Designing a minibinder against an S23 ribosomal protein

The target is an S23 ribosomal protein from Bacteroidota: MAYTYGFEKLKVWQNSIALVKTIYCCTRNFPNEEKFGITSQIRRSSLSVPTNISEGVSRKTPKDQAHFTTIAYSSLTETLNLLIIAKELSLMNEDDYARCRKQVEEVSFLLNNLRKSQQP

The starting binder has 69 residues: SLVDEALDALRQLIKNGGDFTDQMRLAARYYVLVRAEEDDPDAANDPDSPSAKAFDEAWALLDAAYDSQ

Backbone model:
Amino acid sequence: MAYTYGFEKLKVWQNSIALVKTIYCCTRNFPNEEKFGITSQIRRSSLSVPTNISEGVSRKTPKDQAHFTTIAYSSLTETLNLLIIAKELSLMNEDDYARCRKQVEEVSFLLNNLRKSQQP
Amino acid sequence: SLVDEALDALRQLIKNGGDFTDQMRLAARYYVLVRAEEDDPDAANDPDSPSAKAFDEAWALLDAAYDSQ
């Protein structure tokens, strides 16, 4: 890669990528019957987080930036909800859940800070 | 076009067994470039928009690459 985009330097984006990696690792051994169920849903919602962060920071106005940061936060909330469901269904053990949950909380904190910086 | 180049770079990185984090970086670049061609900031919520299709396409590539290894 010859160039680094601005979103790649953001701590919130980097942490959201780490969360996605952890989720892929934790869901790798979910039963095959969940491949197009919760496995697909949690992986998609988690990837939506960094995707919307990158979209938002490339926008020109604070209003547009905040819009995509809000979508990223909603995707993070969906990801947490699916993590809780996976734990409650015994698809994800407590250690894996705790690791993902901690990363969700870290990303949530950074998203809140990002959103505040986009307020007029 | 930058959009075509970004998608080709992602496909090439996957083919060459590149790092998953780098695959996600290229997918994000592809998505941002597709979004840059759209006027409507709400297009990301439209499942038929070019950016919604780009997300689904990039996602399918990443997911297939991860599970095949």

The site is mostly helical. The target offers nonpolar surface at Phe7, Trp13, Ile17, Val20, Tyr24 and Leu47, along with charged side chains such as Glu8, Lys21, Arg43, Arg44 and Glu55. The binder meets it mainly with its second and third helices. Every structure and binding outcome here is computed, and nothing has been measured. Each mutant is built on the current lead, initially the starting design, and compared with it.

The binder ends in a loop at Gln69, which makes a backbone hydrogen bond with target Arg28. Is predicted binding enhanced by Q69F? No, it is diminished. The mutant cannot be placed reliably on the target, so its contacts offer no explanation.

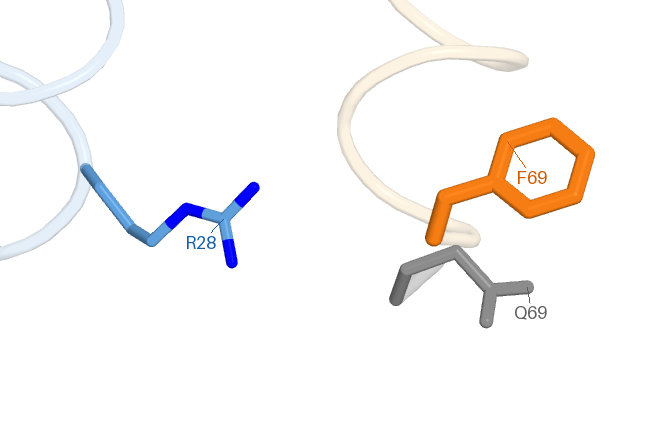
Q69F beside target Arg28, with the old side chain in gray, the new one in orange and the target in blue. Dashes in these pictures mark polar contacts in a single prediction; some don't hold up in repeat predictions, and the text doesn't count them.

In helix 3, binder Leu62 rests against target Leu47. Is the L62F mutant predicted to bind more strongly? No, it appears to bind more weakly. Its position on the target is uncertain, and crowding by the larger ring is only a guess.

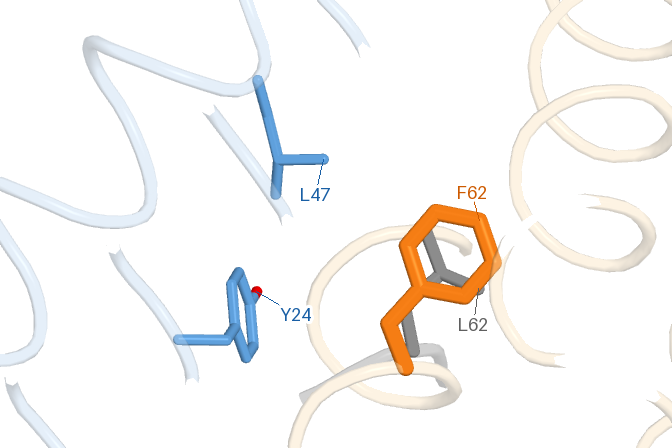
L62F with target Tyr24 and Leu47.

In helix 2, binder Arg29 lies against target Tyr5 and forms a salt bridge with Glu8. Say we engineer in R29Y: gain, loss, or no real change? A large predicted loss. No dependable complex emerges, but tyrosine cannot replace the positive charge, which may be the cost.

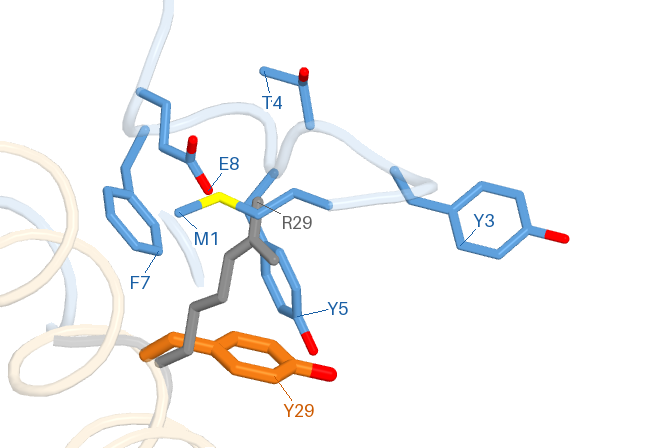
R29Y laid onto the earlier design's pose, with target Tyr3, Tyr5, Phe7 and Glu8.

Binder Trp59, in helix 3, covers target Arg44 and Leu47. Does W59F improve complementarity at the interface? Yes, modelled binding improves greatly, and this mutant becomes the current lead. Phe59 keeps both contacts and adds target Arg43. The smaller ring probably fits better between the leucine and the arginines' hydrocarbon stems.

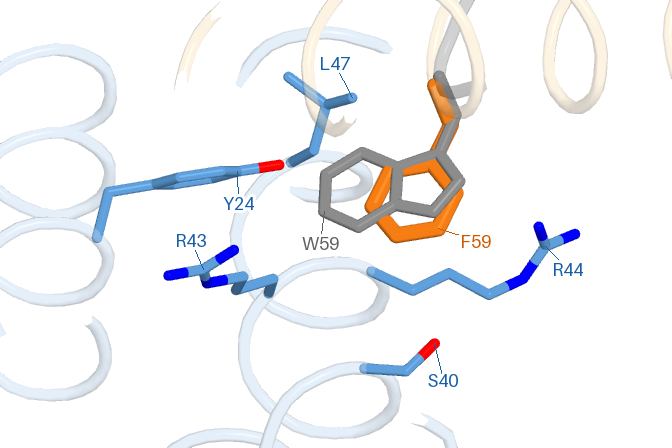
W59F among target Arg43, Arg44 and Leu47.

Pro41, in a binder loop, touches target Phe68. Does P41D give better affinity than the current lead has? No, predicted affinity is poorer. Asp41 forms a salt bridge with target Arg59, but leaves Phe68 and sits near the target's Asp64. Lost packing and charge repulsion may outweigh the new pairing.

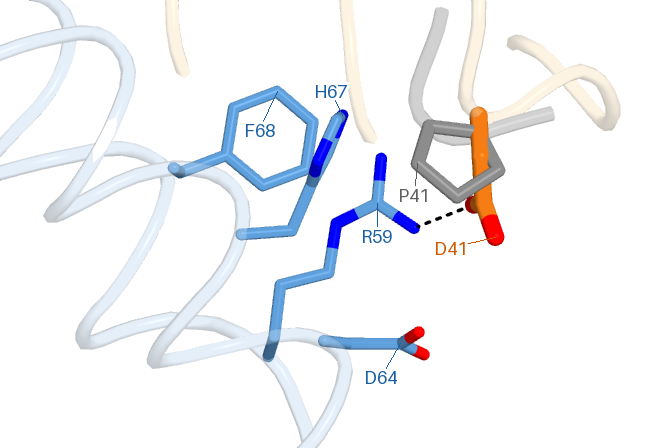
P41D with target Arg59, Asp64 and Phe68.

The binder's loop residue Asp39 grazes target Arg59. In helix 3, Phe55 contacts target Arg44, Leu47, Ser48 and Thr51, while binder Leu62 also meets Leu47. Is binding enhanced by D39P, F55L and L62R together? No, it is predicted to fall sharply, and the binding geometry is unresolved. Losing a well-packed ring or putting charge beside Leu47 could hurt, but the mutations cannot be judged separately.

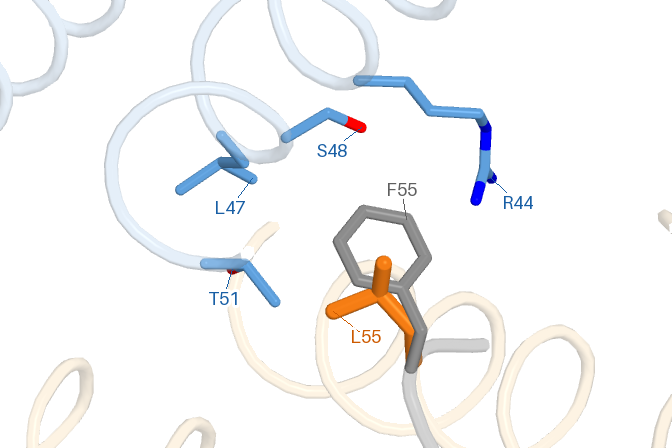
F55L with target Arg44, Leu47, Ser48 and Thr51.

In the current lead, Thr21 of helix 2 only brushes target Ile17 and Lys21. Is T21D predicted to bind more strongly? No, it appears to bind far more weakly. Asp21 packs against Lys21 and forms a salt bridge with it, so the contacts do not explain the drop. Partly removing a carboxylate from water may cost more than the pairing returns.

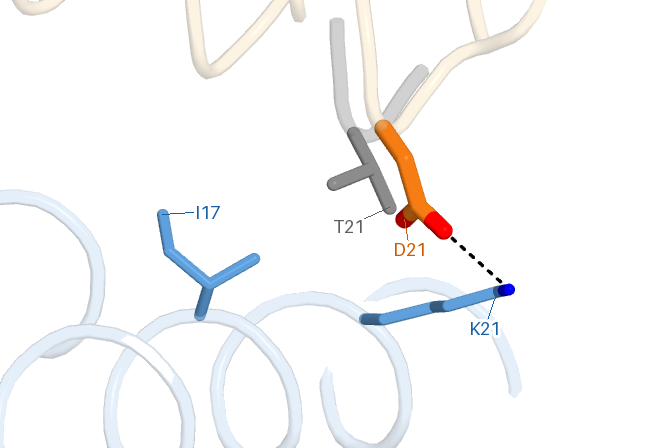
T21D beside target Ile17 and Lys21.

Binder Tyr66, late in helix 3, leans on target Tyr24 and Arg28. Say we introduce Y66N: gain, loss, or no real change? A large computed loss. There is no trustworthy model of the new contacts, though asparagine is plausibly too small and polar to replace the ring.

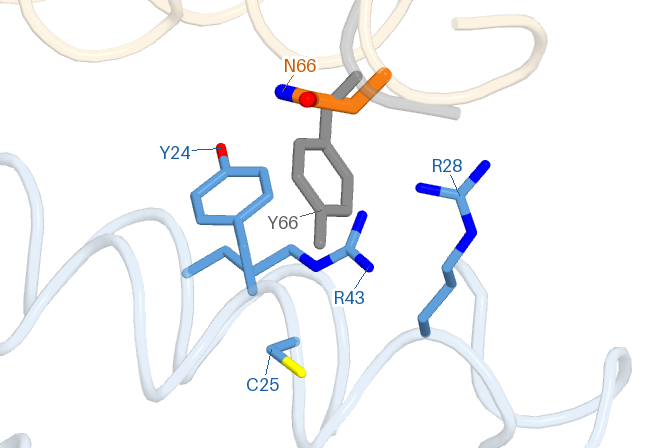
Y66N laid onto the earlier design's pose, with target Tyr24, Cys25, Arg28 and Arg43.

Binder Phe59 sits against target Arg43, Arg44 and Leu47. Does F59Y improve complementarity? No, predicted binding worsens. Tyr59 retains that packing and adds hydrogen bonds to target Ser40, including its backbone. With tryptophan also faring worse than phenylalanine, this spot seems to prefer a compact, wholly nonpolar ring.

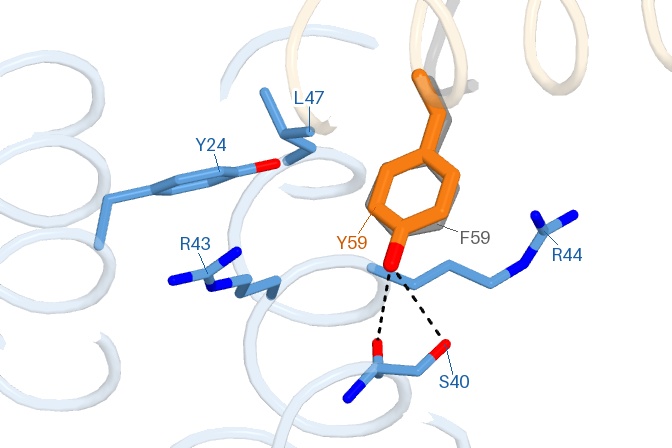
F59Y with target Ser40, Arg43, Arg44 and Leu47.

In binder helix 2, Met24 touches target Ile17 and Val20, while Ala27 has no consistent partner. In helix 3, Asp63 hydrogen-bonds to target Tyr24 and pairs with Arg43. Do M24L, A27F and D63T together give better affinity? Yes, predicted affinity is better, and all three pass into the current lead.

Leu24 keeps the methionine's contacts, Phe27 reaches target Leu47 and Thr51, and Thr63 keeps the hydrogen bond without the salt bridge. Elsewhere, binder Phe20 and Thr21 settle against target Lys21, binder Ala28 meets target Trp13, and binder Leu62 leaves Leu47. Broader packing may account for the gain, but no single mutation can take the credit.

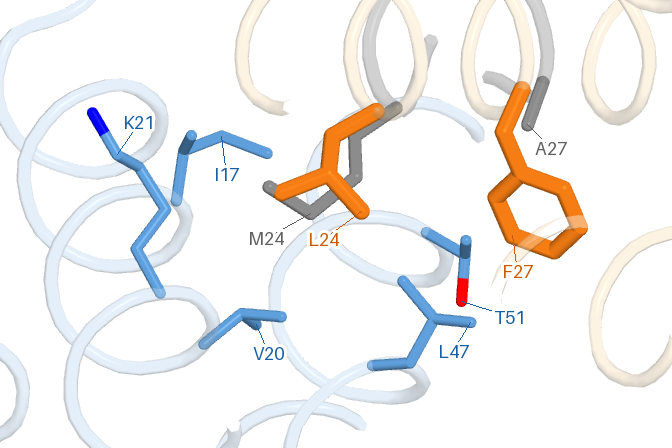
M24L and A27F with target Ile17, Val20, Leu47 and Thr51.

Binder Tyr66 now lies against target Tyr24 and hydrogen-bonds to the backbone of Cys25. Is binding enhanced by Y66I? No, it is greatly diminished in the prediction. Ile66 touches target Tyr24 and Arg28 and makes a backbone hydrogen bond with the latter, but the Cys25 bond is gone. Nonpolar bulk alone seems insufficient.

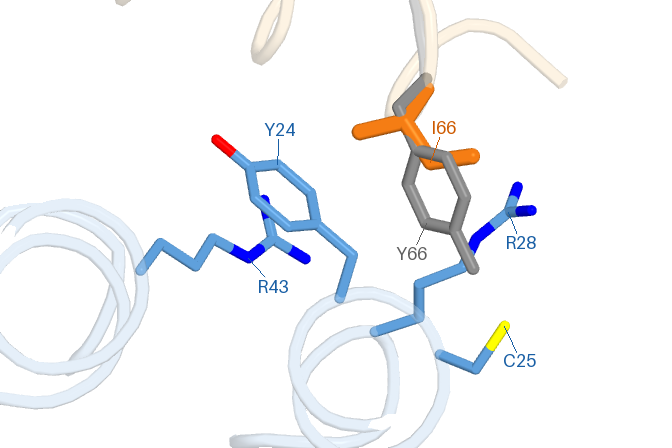
Y66I with target Tyr24, Cys25 and Arg28.

Binder Leu33, in helix 2, makes only glancing contact with target Tyr5. Is L33E predicted to bind more strongly? No, it appears comparable and is not kept. Glu33 hydrogen-bonds to Tyr5, perhaps merely replacing a bond to water.

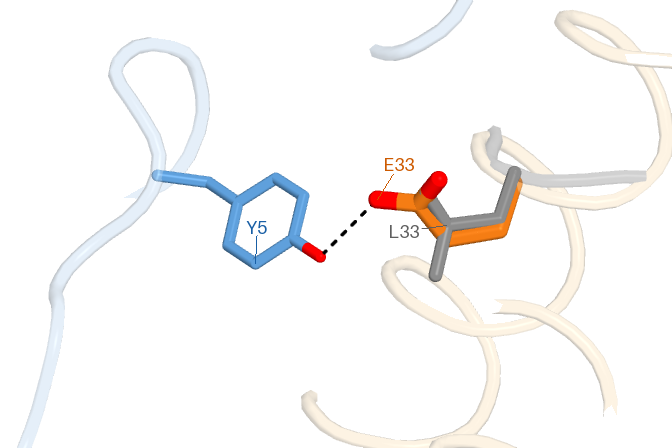
L33E beside target Tyr5.

Binder Phe20, in helix 2, contacts target Lys21 and Tyr24. In helix 3, Asp56 pairs with target Arg44, and Tyr66 holds target Tyr24 and Cys25. Say we combine F20N, D56N and Y66K: gain, loss, or no real change? A large predicted loss, with no reliable placement of the binder. Two rings and a salt bridge go at once, so the blame cannot be divided.

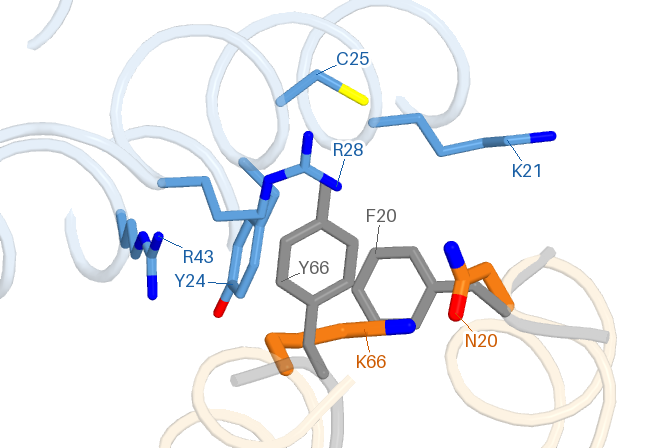
Y66K and F20N with target Lys21, Tyr24, Cys25 and Arg28.

Binder Arg25, in helix 2, lies along target Trp13 and Glu8, forming a salt bridge with the latter. Does R25K improve complementarity? No, modelled binding is essentially unchanged, and arginine stays. Lys25 keeps only Trp13. The bridge may be dispensable because binder Arg29 also pairs with Glu8.

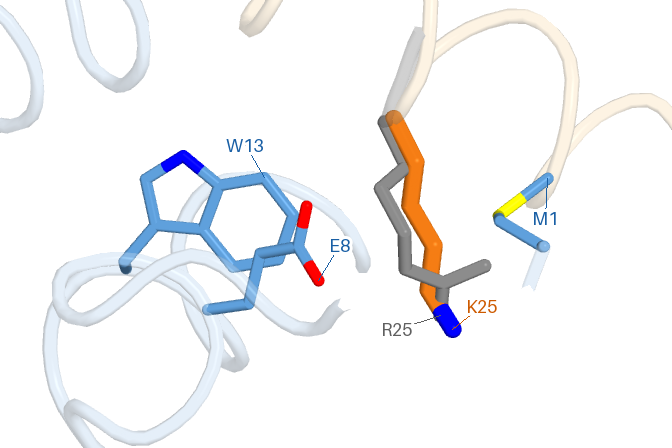
R25K with target Glu8 and Trp13.

Binder Ala28, in the same helix, nestles against target Phe7 and Trp13. Does A28S give better affinity? No, predicted affinity is about equal, so alanine remains. Ser28 keeps both contacts and hydrogen-bonds to Trp13, which may just repay the cost of taking its hydroxyl out of water.

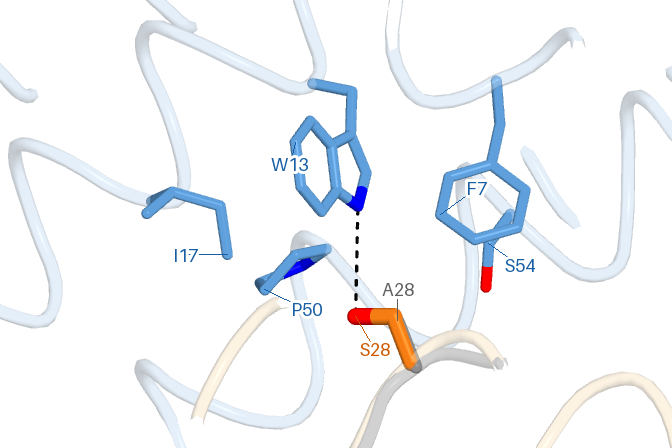
A28S with target Phe7 and Trp13.

Consider binder Tyr66 again, with its ring on target Tyr24 and its bond to the Cys25 backbone. Is binding enhanced by Y66D? No, computed binding is much diminished. Asp66 still touches Tyr24 and forms salt bridges with target Arg28 and Arg43. Binder Asp67 switches from Arg43 to target Lys35, and binder Leu62 regains target Leu47. Like the other replacements here, aspartate apparently cannot supply what the tyrosine ring and hydroxyl provide.

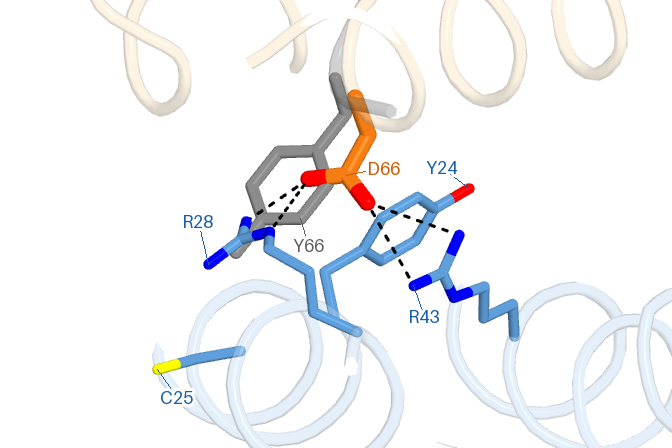
Y66D with target Tyr24, Cys25, Arg28 and Arg43.

In binder helix 2, Thr21 touches and hydrogen-bonds to target Lys21, Leu26 has no stable target contact, and Phe27 meets target Leu47 and Thr51. Is a mutant with T21Y, L26A and F27A predicted to bind more strongly? No, it appears comparable, and the current lead stands. Tyr21 lies against target Ile17 and Lys21, while neither alanine finds a steady partner. Binder Leu62 returns to Leu47, and binder Arg25 loses its bridge to target Glu8. The new packing may offset the missing ring, or Phe27 may contribute little.

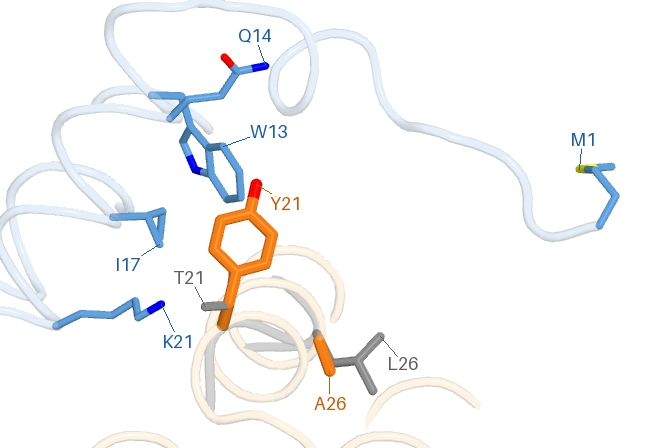
T21Y and L26A with target Trp13, Ile17 and Lys21.

The best design overall carries M24L, A27F, W59F and D63T. Its interface is modelled with confidence, and it is predicted to bind far better than the start: SLVDEALDALRQLIKNGGDFTDQLRLFARYYVLVRAEEDDPDAANDPDSPSAKAFDEAFALLTAAYDSQ

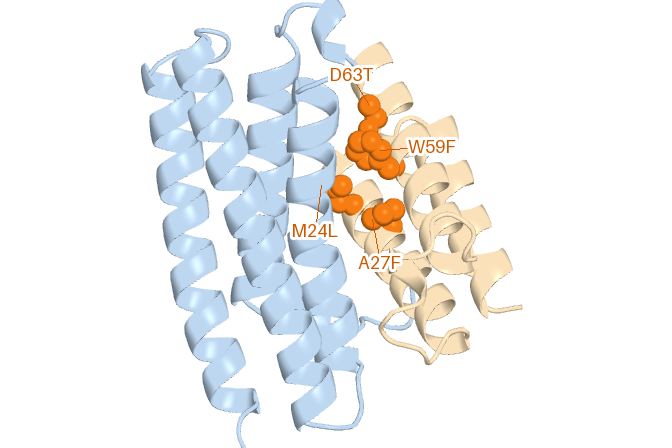
The final complex, with the target in pale blue, the binder in pale orange and the side chains changed by M24L, A27F, W59F and D63T as orange spheres.

So what does this target want? The predictions most clearly favor three binder residues: phenylalanine at 59 against target Arg43, Arg44 and Leu47, tyrosine at 66 against target Tyr24 and the Cys25 backbone, and arginine at 29 beside target Tyr5 and Glu8. The binder's Phe20, Leu24 and Phe55 add nonpolar packing, Thr63 a hydrogen bond and Asp56 a salt bridge, though these are tested only in combinations. There is some latitude at binder positions 25, 28 and 33, and Phe27 can go in at least one combination.

The predictions argue against a larger or more polar ring at 59, phenylalanine at 62 or 69, aspartate at 21 or 41, and every replacement tried at 66. They favor preserving well-fitted packing, since none of the single mutations that adds a salt bridge or hydrogen bond improves predicted binding.